Interviewer: This site mixes greasy helical surfaces with charged side chains. How does a binder cover the former while accommodating the latter?

Designer: That is the problem for our helical minibinder, whose target is a putative pre-16S rRNA nuclease from Alphaproteobacteria. All structures and binding effects here are predictions, not experimental findings.

Interviewer: The target sequence is: MPICKLNHIKDAISGGQRLLGLDIGKKTIGLALSDKSLAIASPIKILWRSKFTPDIHSIFELVDQEEVGAMVLGWPANMDGSVGPRCDSVRDFAHAMMRIRDIPVVFQDERLSTQAVESAMVEADMTRAKRAQRRDALAAVWILQSALDRLHDDQITPSLPNR

The starting binder, our initial reference, is: MSERIRRRAKRAVRRIERELRRTPNREERIENLQAMLLAQKALRSRSNDRFREIMIELLEELIRREERELRRERRQ

The first step combines binder mutations E19W and R52N. What do the original residues touch?

Designer: E19 forms a salt bridge with target R18 and touches D35, while R52 pairs with target D149. The calculation strongly disfavors the change. W19 meets target L33, and N52 has no steady partner. Losing both bridges probably hurts, though their shares are unknown.

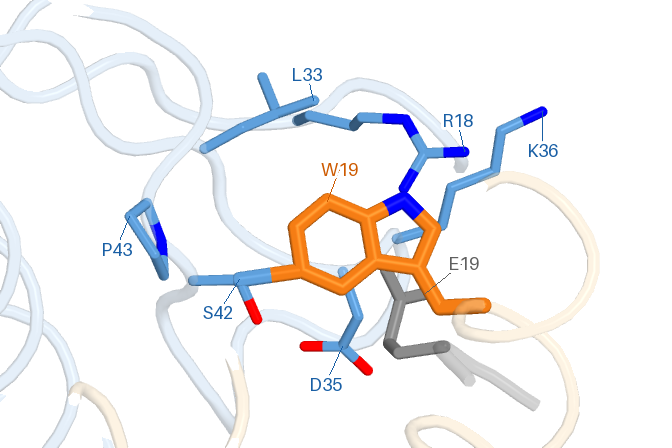
E19W is shown near target R18, L33 and D35, with the old side chain gray, the new orange and target residues blue. In every panel, a dashed line is a polar contact in that particular model; the text counts only contacts that most of the models share.

Interviewer: What about L43T?

Designer: L43 rests against target W142, Q145 and S146. Threonine ranks lower. It hydrogen-bonds to target D149 but leaves S146, and binder R46 loses its contacts. Leucine's longer nonpolar chain may fit better.

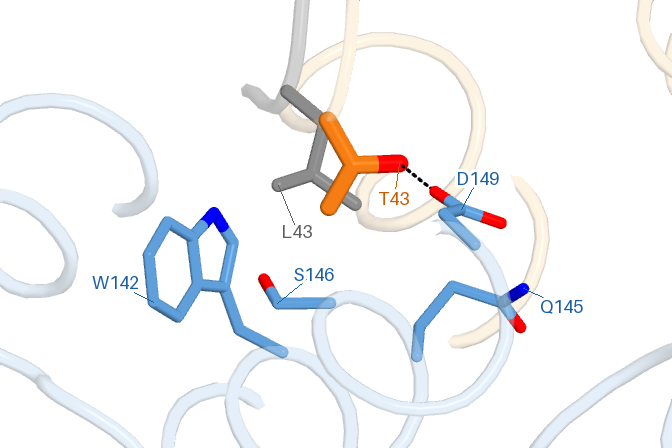
L43T is shown with target W142, Q145, S146 and D149.

Interviewer: And A42T together with L43A?

Designer: A42 touches target A116 and V117, while L43 covers the W142 patch. This pair ranks far lower. The binder shifts, T42 finds no stable contact, and A43 only grazes target D149. Together they seem to unseat the helix.

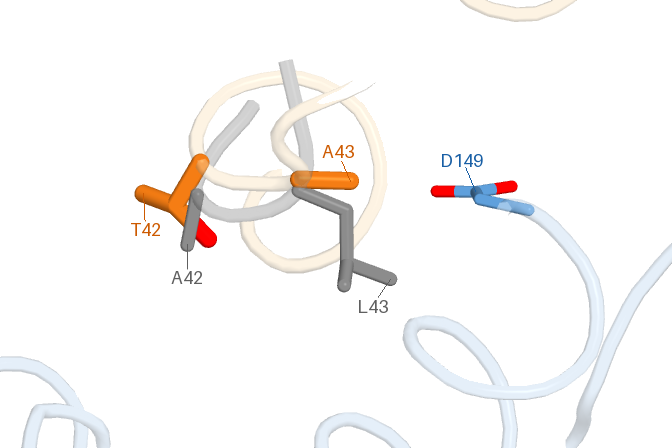
A42T and L43A appear near target D149, with the old binder laid onto the new pose.

Interviewer: How does L38P fare?

Designer: L38, in the binder's second helix, contacts target A120 and L138. Proline is predicted to be very harmful. No reliable binding arrangement emerges, plausibly because proline disrupts the helix's backbone hydrogen bonds.

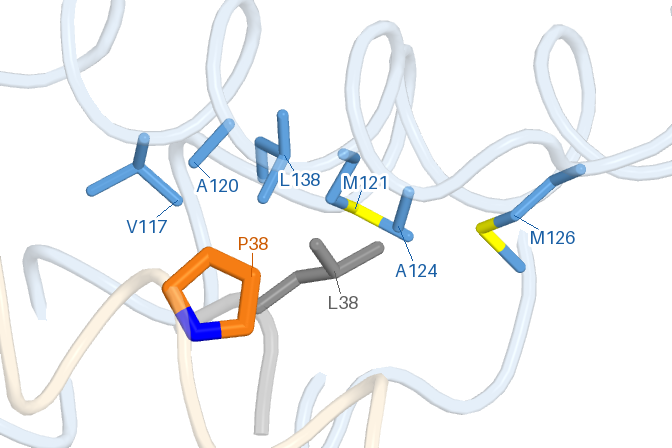
L38P is shown near target A120, M121 and L138.

Interviewer: What happens with A35V?

Designer: A35, on the same helix, touches only target P43. Valine is favored by the calculation and enters the reference. It keeps P43 and adds target A137, L138 and V141, apparently filling nonpolar space that alanine leaves open.

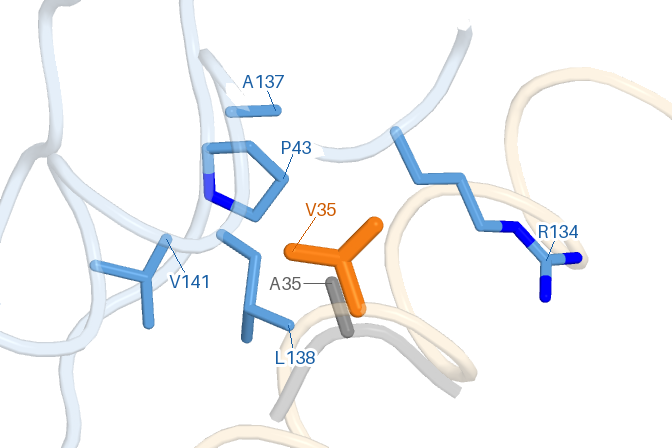
A35V is shown among target P43, A137, L138 and V141.

Interviewer: And A39L, one turn along?

Designer: A39 sits against target V141. Leucine underperforms in silico. It adds target L138, W142 and Q145, but binder Q40 loses its hydrogen bond to Q145, and binder M36 leaves target I40. The extra bulk may disturb its neighbors.

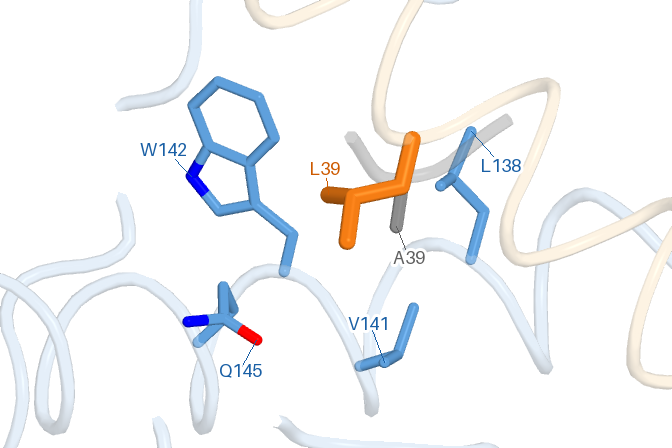
A39L appears beside target L138, V141, W142 and Q145.

Interviewer: Suppose N32L comes with L38A?

Designer: N32 touches target P43, and L38 now lies against target M126 and L138. The combination ranks lower. L32 keeps P43, while A38 meets target A120, M121 and L138. Alanine may bury too little surface, but neither mutation is isolated.

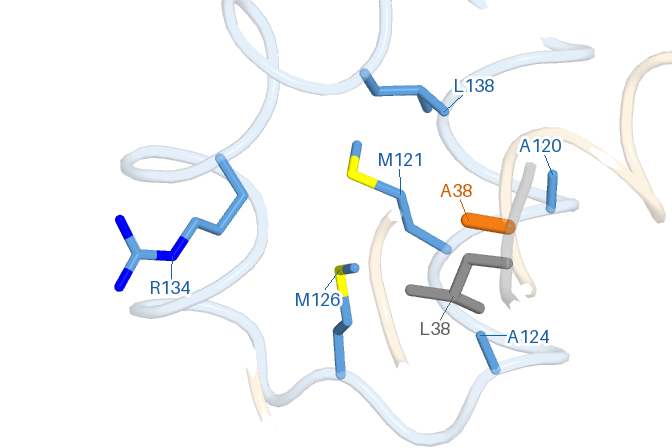
L38A is shown near target A120, M121, M126 and L138.

Interviewer: What about E19R with L43Y?

Designer: E19 pairs with target R18, and L43 contacts target W142, Q145 and S146. This step is predicted to destabilize the complex greatly. R19 bridges to target E66 but sits near the positive R18, while Y43 touches target W142 and D149. Charge repulsion and an ill-fitting ring could both contribute.

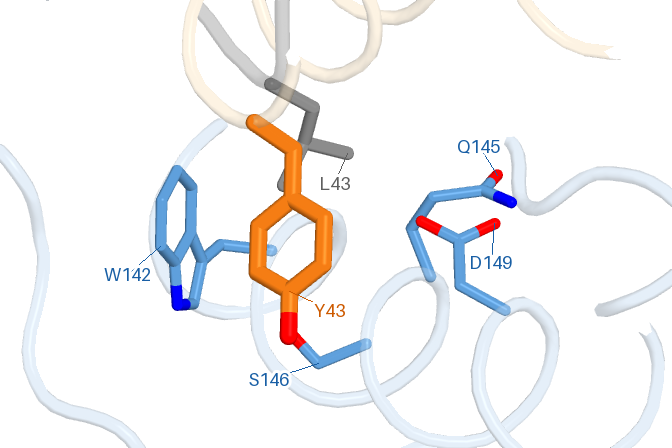
L43Y appears with target W142, Q145, S146 and D149.

Interviewer: And A42L with R46P?

Designer: A42 touches target A116. R46, in a binder loop, leans on target W142 and hydrogen-bonds to S146. The pair outperforms the reference in silico, so both mutations carry forward. L42 reaches target L112, A116, L138 and W142, while P46 has no lasting contact. Nonpolar burial is a plausible reason, though proline could also help by stiffening the loop.

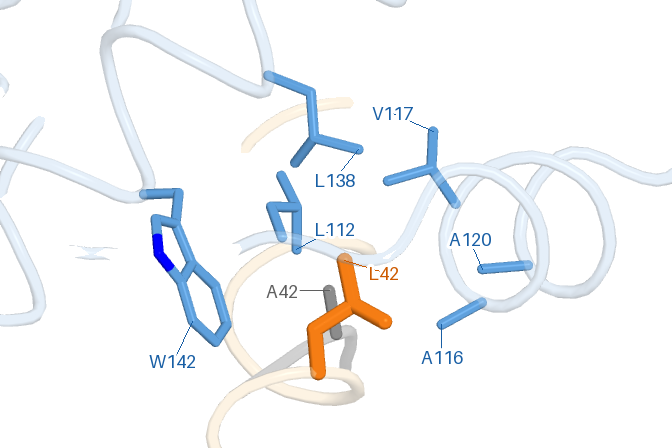
A42L is shown among target L112, A116, L138 and W142.

Interviewer: How do R8Q and L38V do together?

Designer: R8, on the first helix, touches target H152, and L38 contacts target A120, R134 and L138. The calculation disfavors them. Q8 loses its partner, and V38 trades target R134 for M121. Either shortened side chain might be responsible.

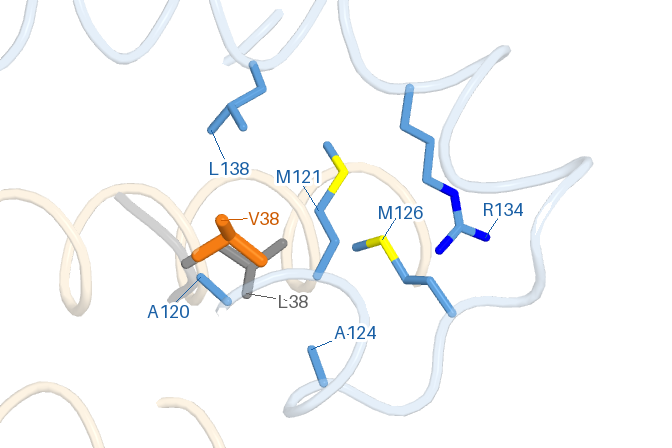
L38V appears near target A120, M121, R134 and L138.

Interviewer: What does L43V do?

Designer: L43 still spans target W142, Q145 and S146. Valine is predicted to be harmful. It touches target Q145 and D149 instead. Being nonpolar is apparently insufficient here, so reach and shape probably matter too.

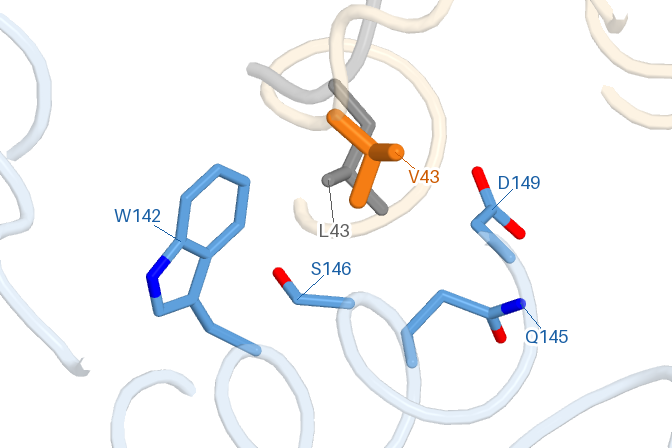
L43V is shown with target W142, Q145, S146 and D149.

Interviewer: And L43V combined with V35A?

Designer: L43 has those same partners, and V35 contacts target P43, A137, L138 and V141. This design ranks far lower. V43 retains leucine's partners this time and adds target D149, but A35 keeps only P43. The larger drop than with L43V alone supports a packing role for V35.

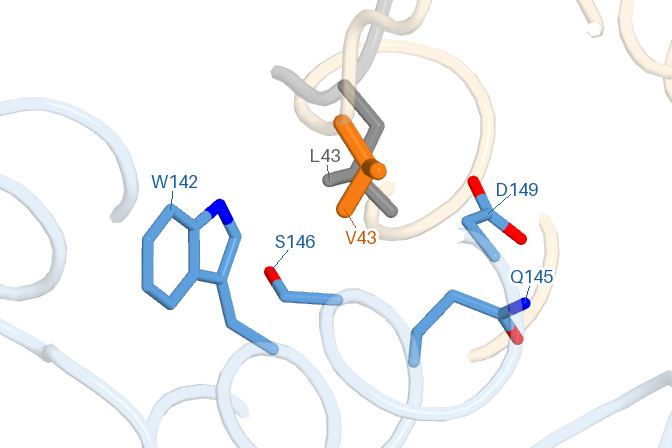
L43V, from the paired step, appears beside target W142, Q145, S146 and D149.

Interviewer: What of E31P with L43Q?

Designer: E31 forms a salt bridge with target R134, and L43 occupies the W142 patch. The pair underperforms badly in silico. P31 touches R134 without pairing charges, while Q43 hydrogen-bonds to target S146 but leaves W142. The lost bridge, a helical proline and reduced nonpolar contact are all possible causes.

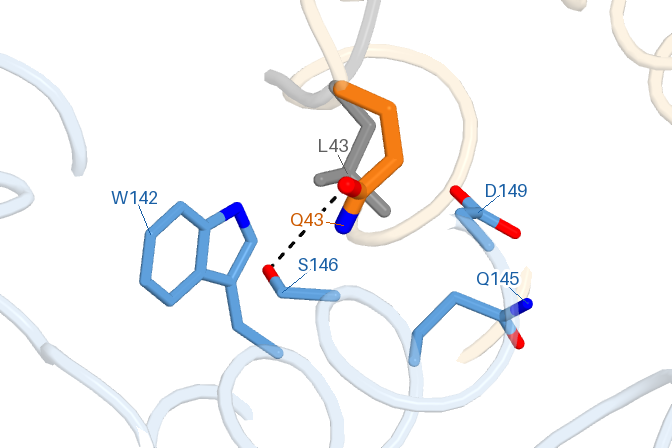
L43Q is shown near target W142, Q145 and S146.

Interviewer: How about L42W?

Designer: L42 nestles among target L112, A116, L138 and W142. Tryptophan ranks lower. Of those it keeps only W142, meeting target S119 and A120 instead, which suggests the ring is too large for leucine's niche.

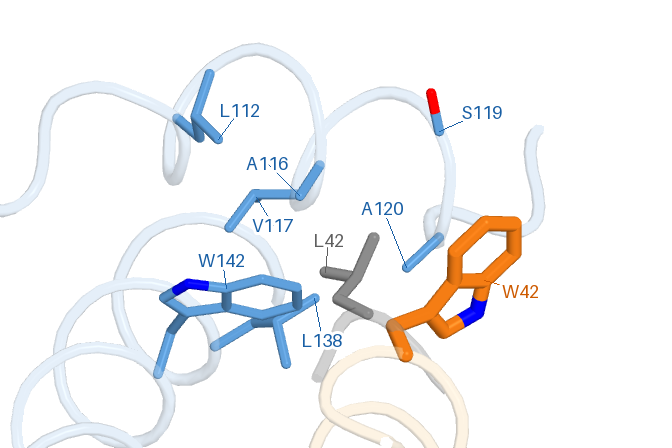
L42W appears among target L112, S119, A120 and W142.

Interviewer: And L42R?

Designer: It replaces the same leucine in that nonpolar cluster, and is predicted to destabilize the complex. Arginine touches target A120 and W142 but misses L112, A116 and L138. Its charged tip probably resists burial.

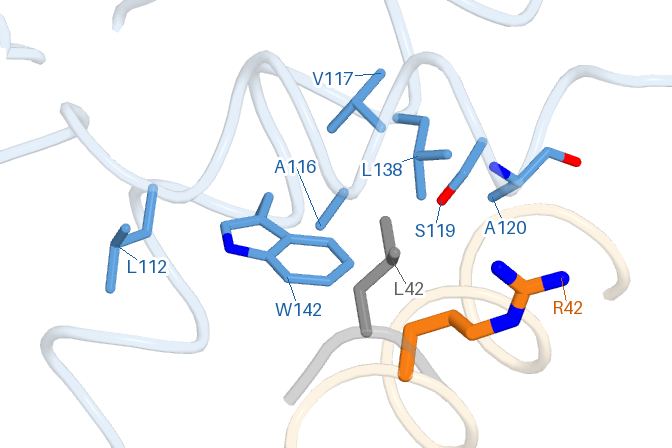
L42R is shown among target L112, A120, L138 and W142.

Interviewer: What happens with E31I?

Designer: E31 pairs with target R134. Isoleucine is disfavored by the calculation. It still touches R134, and binder Q34 gains a hydrogen bond there, but neither seems to replace the salt bridge.

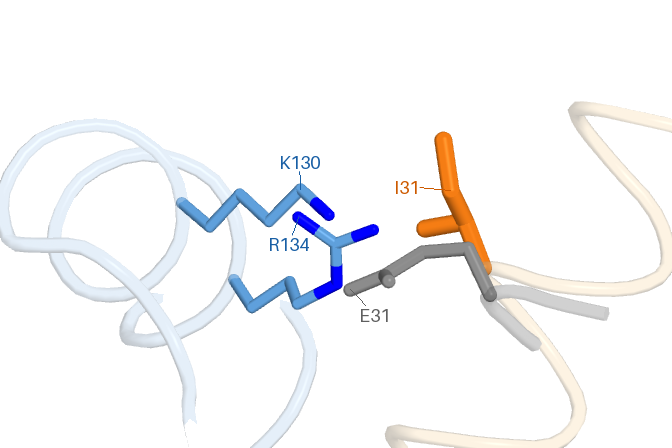
E31I appears beside target K130 and R134.

Interviewer: Which design is best overall?

Designer: The one carrying A35V, A42L and R46P, which ranks far higher than the start and has a confidently predicted interface. Its sequence is: MSERIRRRAKRAVRRIERELRRTPNREERIENLQVMLLAQKLLRSPSNDRFREIMIELLEELIRREERELRRERRQ

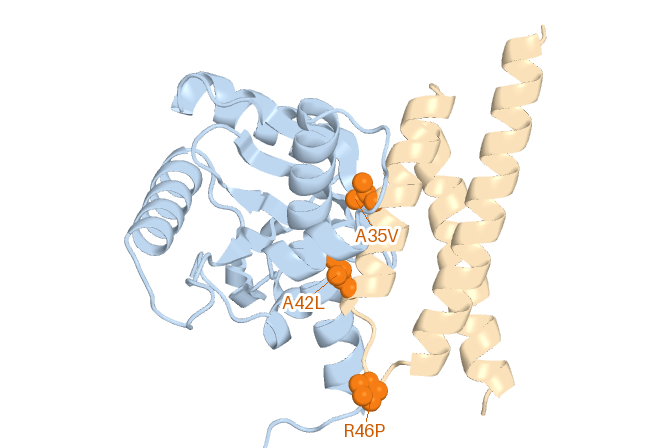
The final complex shows the target in pale blue and the binder in pale orange, with A35V, A42L and R46P as orange spheres.

Interviewer: So what does this target want from a binder?

Designer: The predictions favor closely fitted aliphatic side chains along the second helix: valine at 35 against target P43 and V141, and leucines at 38 against target L138, at 42 between target L112 and W142, and at 43 across target W142 and Q145. Position 39 does better with alanine than leucine, and loop proline 46 is supported only alongside L42.

Around that core, they favor complementary charges: binder E31 with target R134 and, less certainly, binder E19 with target R18 and binder R52 with target D149. They argue against proline within the second helix, shorter or polar residues at 43, and oversized or charged residues at 42.